Interviewer: The target is the regulatory protein RecX from Xanthomonas oryzae pv. oryzae: MNEQEPAPKRGRRFKEQTPVQRALGLLVRREHSRKELNRKLLARGIEPDAAQAAVDRLTGEGWQDDARFAAAVVRNRAGSGYGPLHIRAELGTHGLDSEAISAAMATFQGDWTENARDLIHRRFGEQGPIDLPQRRKAADWLARRGFDGNSIRAATRFDLED

The starting design is a 69-residue minibinder: SRAEAMTELVENLTAHFLYEGGIPEKDLQNLLAMAKRLKAEAKTEEERETAEKLMKIIRGLIAMARAMQ

A model of the two together, with the target as the first chain:
Amino acid sequence: MNEQEPAPKRGRRFKEQTPVQRALGLLVRREHSRKELNRKLLARGIEPDAAQAAVDRLTGEGWQDDARFAAAVVRNRAGSGYGPLHIRAELGTHGLDSEAISAAMATFQGDWTENARDLIHRRFGEQGPIDLPQRRKAADWLARRGFDGNSIRAATRFDLED
Amino acid sequence: SRAEAMTELVENLTAHFLYEGGIPEKDLQNLLAMAKRLKAEAKTEEERETAEKLMKIIRGLIAMARAMQ
């Protein structure tokens, strides 16, 4: 006896998507953390138990993966001019623990100091900040973007290396 | 079972493609990459064959999307 009878909905243009289909569609656009995926389903009016069940299924099927999400964040934020302190903090807001965050940070294969230098060149030109007030301004800006002290000193103090 | 959610999504997208005038090619390319990962990680022959079928369907959707530009 077949019991699979999806119910059509009046007034809808197309067949209604299940919570799993909605969540997988979000994952098609980019990686999502479990927390973020659940939040987006709730925001669309999906019942909490149904949202959690959909996320659990997609995690179990391997379509959702916090480690893959975290690695994608590291790549995207590093490419957008953010430093490791910012990225670690962002990953923490997704509920990843320190081990998961450290594993994601380890996927970065570049040089944080070179990223900081590239950012300074884009903002201050190839000559970089030319006087002490500009160097302090550049250092403050890099700090707000989450670069560490070693990278900031290297990127903003070419002539005064200590 | 692991392929089931993706098979349902691809079938639903195929049905909607002709009505809505297509899906952004970037989303279809991402979907193709997901099907390729399913094939590479397949644990059964059934999963591998399903992944190959999905890749063929998705490539067809991409070709249609390009033709509509």
């Amino acid at each position: 006896m077949n019991e699979q009878e999806p119910a059509p909905k009046r007034g809808r243009r197309f067949k209604e998507q299940t919570p799993v289909q909605r969540a997988l569609g979000l994952l098609v656009r980019r990686e999502h953390s479990r927390k973020e995926l659940n939040r987006k389903l709730l925001a669309r009016g999906i019942e909490p138990d149904a949202a959690q069940a959909a996320v659990d299924r997609l995690t179990g099927e391997g379509w959702q993966d916090d480690a893959r999400f975290a690695a994608a964040v590291v790549r995207n934020r590093a490419g957008s001019g953010y430093g490791p302190l910012h990225i670690r903090a962002e990953l923490g807001t997704h509920g990843l623990d320190s081990e998961a965050i450290s594993a994601a940070m380890a996927t970065f294969q570049g040089d944080w100091t070179e990223n900081a230098r590239d950012l300074i060149h884009r903002r201050f030109g190839e000559q970089g900040p030319i006087d002490l007030p500009q160097r302090r301004k550049a250092a403050d800006w890099l700090a707000r973007r989450g670069f560490d002290g070693n990278s900031i000193r290297a990127a903003t103090r070419f002539d005064l290396e200590d | 079972s692991r392929a089931e959610a993706m098979t349902e999504l691809v079938e639903n997208l195929t049905a909607h493609f002709l009505y809505e005038g297509g899906i952004p090619e970037k989303d279809l390319q991402n979907l193709l990459a997901m099907a390729k990962r399913l094939k590479a990680e397949a644990k059964t022959e059934e999963e591998r064959e399903t992944a190959e079928k999905l890749m063929k369907i998705i490539r067809g959707l991409i070709a249609m999307a390009r033709a509509m530009q």

Where do they meet?

Designer: The binder's first two helices lie against the target's helical Leu24, Val28 and Arg29, with its loop residues Phe14 and Trp63 on either side. All structures and binding effects here are model predictions, so experiments might differ.

Interviewer: Does tyrosine in place of the binder's His16 improve recognition?

Designer: No, predicted recognition is about the same. Either ring rests against the target's Phe14. The binder shifts and adds hydrogen bonds to the target's Arg29 backbone, but histidine stays.

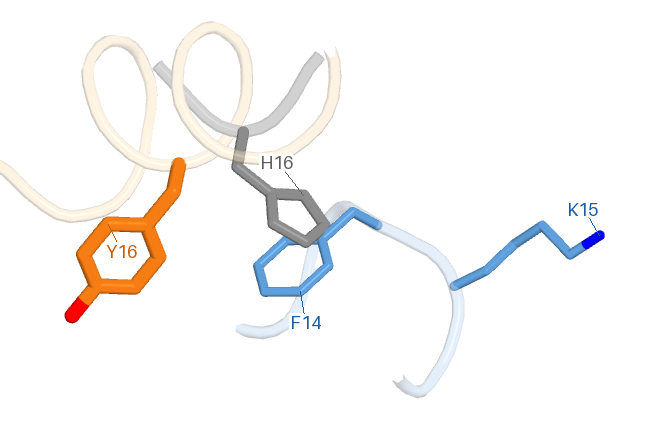
Tyrosine in place of His16 near the target's Phe14 and Lys15, with the old side chain gray, the new orange and target residues blue. In every panel, a dashed line is a polar contact in that particular model; the description keeps to bonds found in a majority of the models.

Interviewer: Does tyrosine in place of Glu20 compromise binding?

Designer: No, predicted binding roughly matches the parent sequence, the best design so far. Both side chains touch the target's Phe14, so an aromatic ring seems to add little. Glutamate stays.

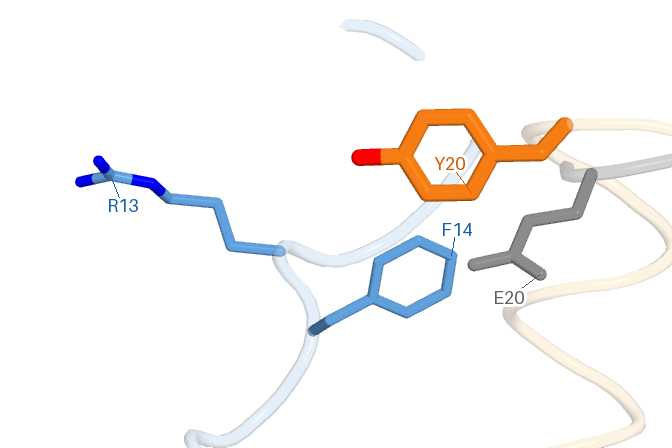
Tyrosine in place of Glu20, near the target's Arg13 and Phe14.

Interviewer: Do glycine in place of Ala5 and valine in place of Leu31 make a better or worse binder?

Designer: A worse one, as modelled. The binder shifts, Gly5 makes a backbone hydrogen bond to the target's Gln21, and Val31 still meets the target's Val28. Both residues favor helices less than the originals, which may explain it.

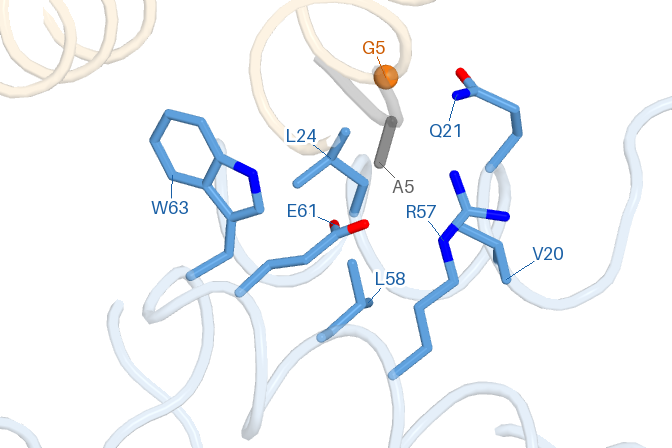
Glycine in place of Ala5, near the target's Gln21, Leu24 and Arg57.

Interviewer: Does glycine in place of Ala5, with lysine in place of Glu8, improve recognition?

Designer: No, predicted recognition worsens greatly, with no reliable placement of the binder. Both original residues only graze the target. Helix flexibility or charge reversal could be responsible.

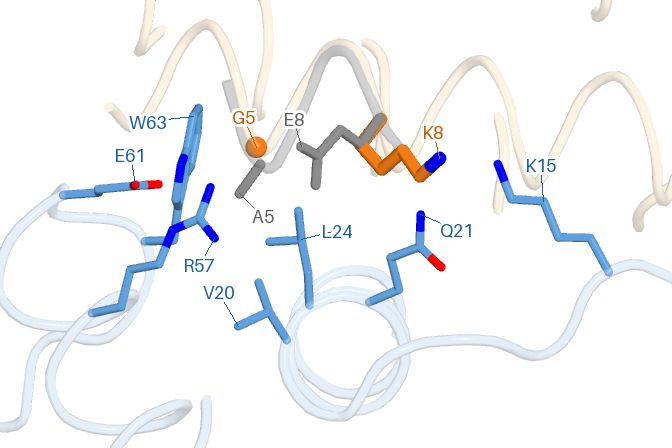
Glycine in place of Ala5 and lysine in place of Glu8, overlaid on the earlier pose near the target's Gln21 and Arg57.

Interviewer: Do isoleucine in place of Arg2 and lysine in place of Glu20 compromise binding?

Designer: Yes, severely, in a prediction that leaves the binder's position uncertain. In the parent sequence, Arg2 contacts the target's Glu61 and Trp63, and Glu20 its Phe14. Both ends of the first helix change, so neither can be singled out.

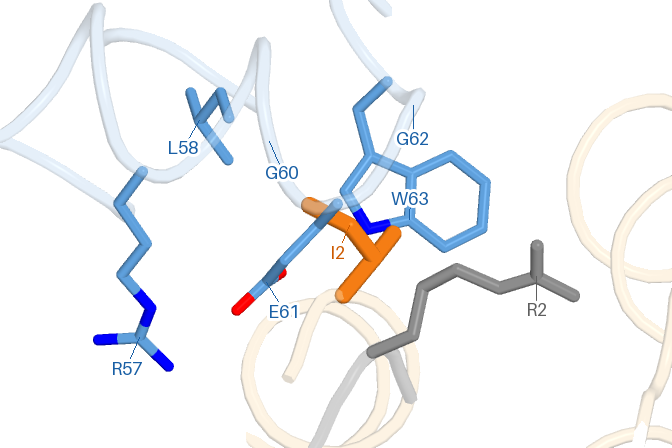
Isoleucine in place of Arg2, overlaid on the earlier pose near the target's Glu61 and Trp63.

Interviewer: Is the binder better or worse with methionine in place of Leu54?

Designer: Far worse, computationally, with no dependable binding arrangement. Leu54, in the third helix, has no consistent target contact in this parent sequence, so its role may be to support the fold.

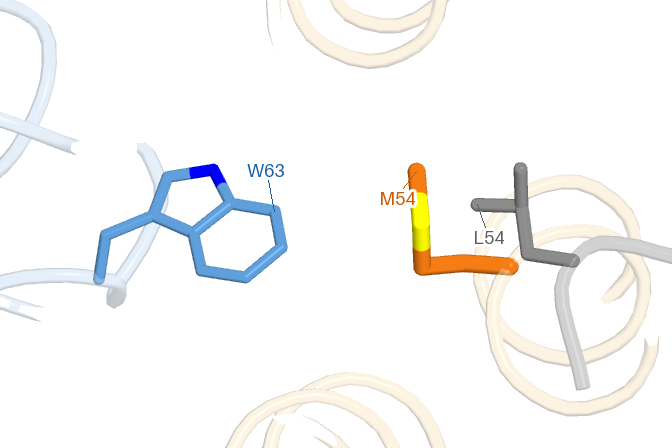
Methionine in place of Leu54, near the target's Trp63.

Interviewer: Does glutamate in place of Ile23 improve recognition?

Designer: Yes, predicted recognition improves greatly, and this becomes the parent sequence. Neither residue at this loop position keeps contact with the target. Elsewhere, the binder's Arg2 gains a hydrogen bond to the target's Gly60 backbone, while the binder's Leu13 and Phe17 reach the target's Gly25 and Val28, respectively. Perhaps a polar loop residue lets the helices seat better.

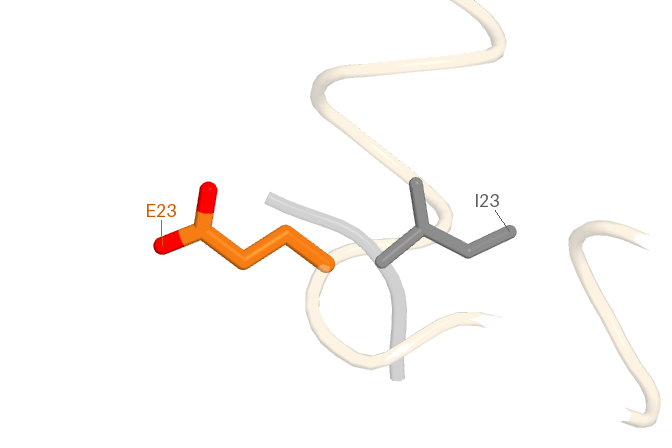
Glutamate in place of Ile23, with no target residue close enough to draw.

Interviewer: Do glutamine in place of Leu38 and aspartate in place of Leu54 compromise binding?

Designer: Yes, predicted binding suffers heavily, and no convincing complex forms. In the new parent sequence both leucines touch the target's Trp63. Polar replacements probably suit that ring poorly.

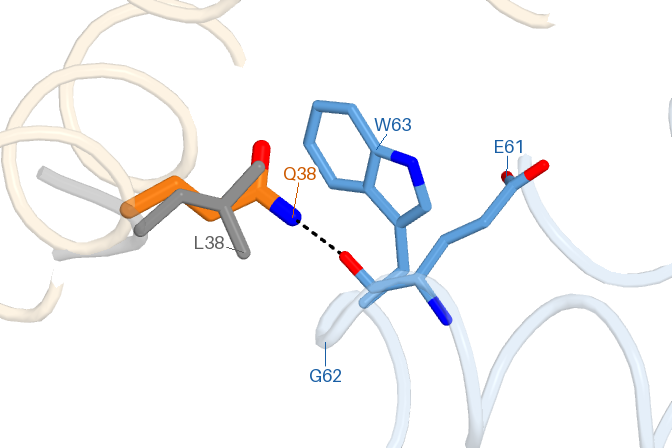
Glutamine in place of Leu38, near the target's Gly62 and Trp63.

Interviewer: Do serine in place of Asp27 and phenylalanine in place of Leu38 help or harm the binder?

Designer: They are predicted to harm it greatly, leaving its placement unresolved. Serine cannot make Asp27's salt bridge to the target's Arg29, and phenylalanine may crowd the target's Gly62 and Trp63. Either could be enough.

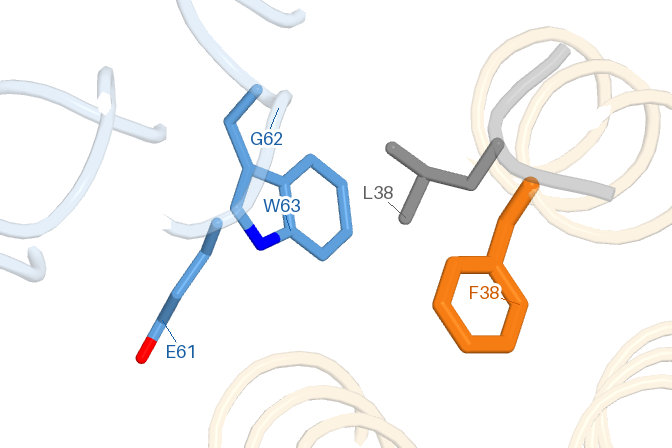
Phenylalanine in place of Leu38, near the target's Gly62 and Trp63.

Interviewer: Do glutamate in place of Met55 and tyrosine in place of Leu61 improve recognition?

Designer: Yes, predicted recognition improves, and both enter the parent sequence. These third-helix positions have no lasting target contact before or after, but the binder's Leu13 now touches the target's Gln21. The benefit seems indirect and cannot be assigned to either substitution.

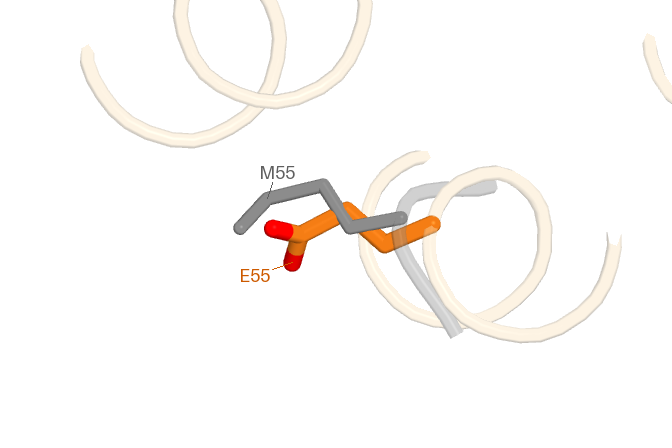
Glutamate in place of Met55, with no target residue near enough to show.

Interviewer: Does threonine in place of Ala5 compromise binding?

Designer: Yes, the predicted loss is large. Ala5 makes a backbone hydrogen bond with the target's Arg57, and threonine hydrogen-bonds to both that residue and the target's Glu61. However, the binder's Met6, Leu9 and Leu13 each lose a contact. The branched side chain may unseat the helix.

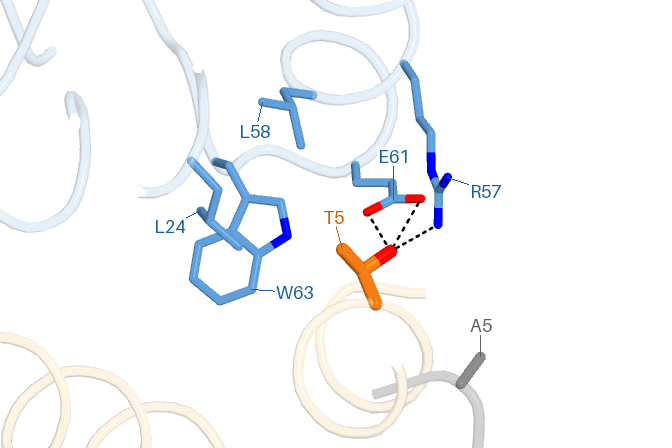
Threonine in place of Ala5 near the target's Arg57 and Glu61, with the old binder overlaid on the new pose.

Interviewer: Do glutamate in place of Ala5 and leucine in place of Phe17 make a better or worse binder?

Designer: Neither; it is predicted to stay comparable, and the parent sequence stands. Glu5 keeps the backbone bond to the target's Arg57, so size alone seems not to explain threonine's result. Leu17 loses the target's Val28, while the binder's Arg2 gains contact with the target's Glu61.

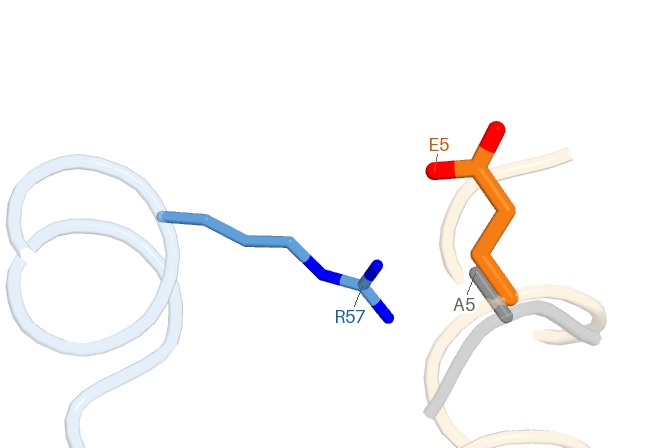
Glutamate in place of Ala5, near the target's Arg57.

Interviewer: Does valine in place of Leu38 improve recognition?

Designer: No, modelled recognition worsens sharply. Valine still touches the target's Trp63 but misses its Gly62. The binder's Leu31 also loses the target's Trp63, and Glu20 the target's Phe14. Leucine's length and shape appear to matter beyond its hydrophobicity.

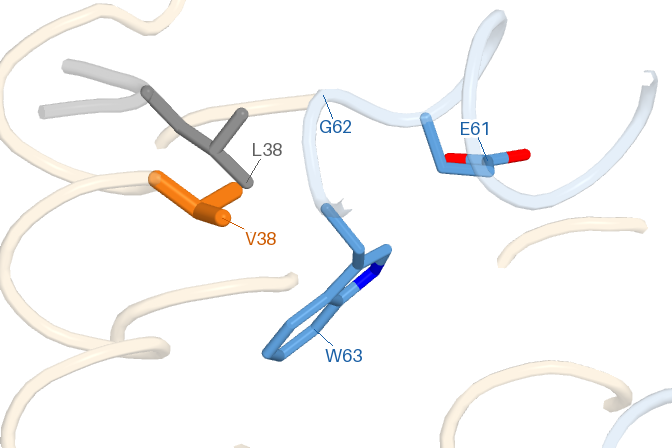
Valine in place of Leu38, near the target's Gly62 and Trp63.

Interviewer: Do methionine in place of Leu9 and phenylalanine in place of Glu20 compromise binding?

Designer: Yes, markedly, in the prediction. Met9 keeps the target's Val20 and Leu24 and trades its Gln21 for Leu58 and Trp63. Phe20 reaches the target's Lys15 as well as Phe14. These wider contacts don't explain the decline.

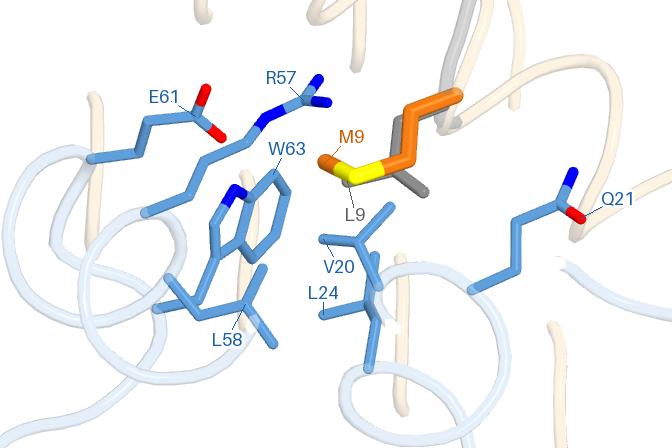
Methionine in place of Leu9, near the target's Val20, Leu24, Leu58 and Trp63.

Interviewer: Is the binder better or worse with leucine in place of Ala15?

Designer: Neither, as computed, so alanine stays. It only brushes the target's Phe14, and leucine finds no regular partner. The binder's Glu20 also loses that ring, at little apparent cost.

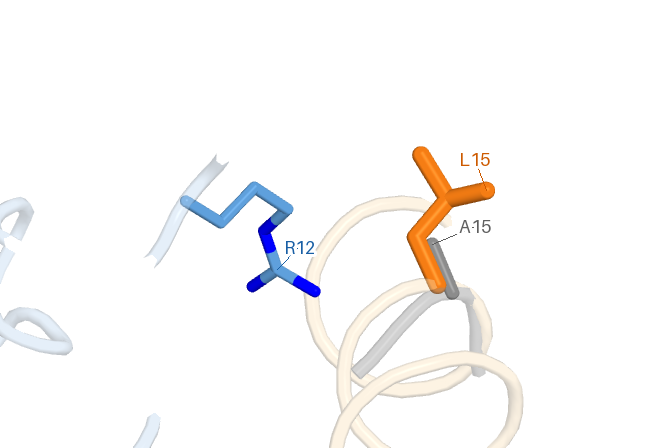
Leucine in place of Ala15, near the target's Arg12.

Interviewer: Do leucine in place of Met34 and proline in place of Leu38 improve recognition?

Designer: No, predicted recognition is far worse. Leu34 keeps methionine's contacts with the target's Leu27, Val28 and Trp63, but Pro38 loses touch with the target. The binder's Asn30 also loses its hydrogen bond to the target's Val28 backbone. Proline may distort the helix, though this trial doesn't isolate it.

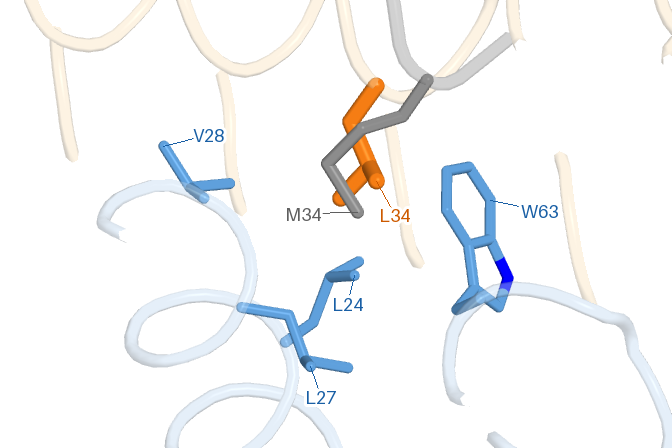
Leucine in place of Met34, near the target's Leu27, Val28 and Trp63.

Interviewer: Does glutamate in place of Met34 compromise binding?

Designer: Yes, predicted binding deteriorates badly, with no trustworthy pose. Methionine lies against the target's Leu27, Val28 and Trp63, and burying a charge in that nonpolar patch is probably costly.

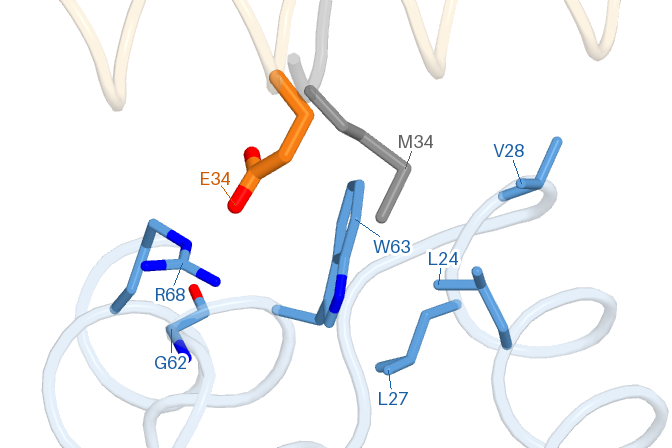
Glutamate in place of Met34, overlaid on the earlier pose near the target's Leu27, Val28 and Trp63.

Interviewer: Do aspartate in place of Leu13 and serine in place of His16 make a better or worse binder?

Designer: A much worse one, as modelled. Of leucine's partners, the target's Gln21, Leu24 and Gly25, aspartate retains only Leu24. Serine scarcely reaches the target's Gln17, which histidine rests against. Both shorter side chains probably cover the surface less well.

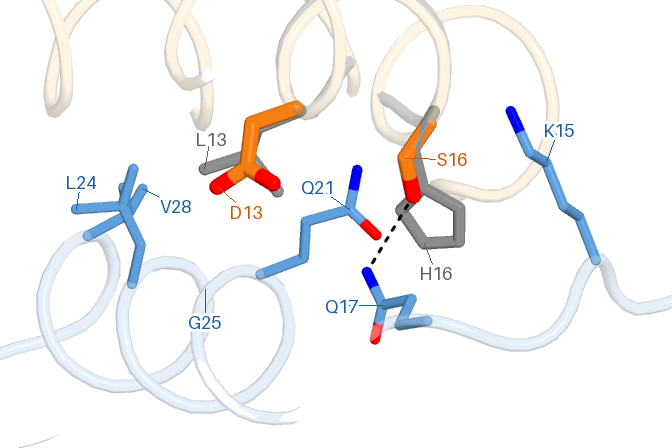
Aspartate in place of Leu13 and serine in place of His16, near the target's Gln17, Gln21 and Leu24.

Interviewer: Which design is best overall?

Designer: The one carrying Glu23, Glu55 and Tyr61, predicted to bind far better than the start: SRAEAMTELVENLTAHFLYEGGEPEKDLQNLLAMAKRLKAEAKTEEERETAEKLEKIIRGYIAMARAMQ

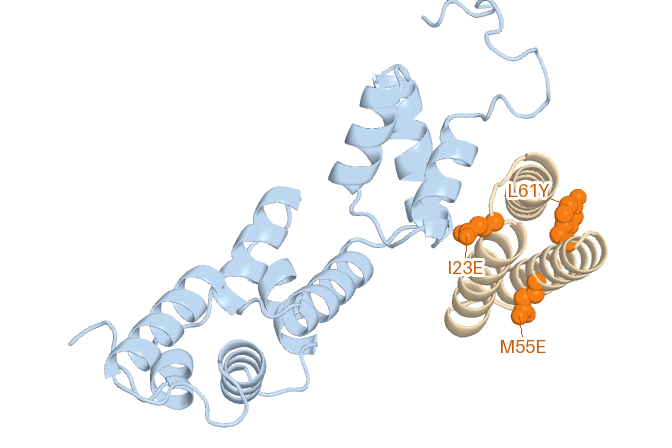
The final complex, with the target pale blue, the binder pale orange and side chains that differ from the start as orange spheres.

Interviewer: What does this target want from a binder?

Designer: The predictions favor nonpolar side chains over the target's Leu24, Val28 and Trp63, supplied by the binder's Met6, Leu9, Val10, Leu13, Leu31, Met34, Leu38 and Leu54. Around them, the binder's Asp27 and Arg37 form salt bridges with the target's Arg29 and Glu31, respectively, and the binder's Arg2, Ala5 and Asn30 add hydrogen bonds. Binder positions 15, 16 and 20 each tolerate a larger side chain without predicted gain.

The predictions disfavor glutamate at binder position 34, valine at 38, methionine at 54 and threonine at 5. They favor preserving the existing contact surface and exploring the loop and third helix, where the retained substitutions sit without steadily touching the target.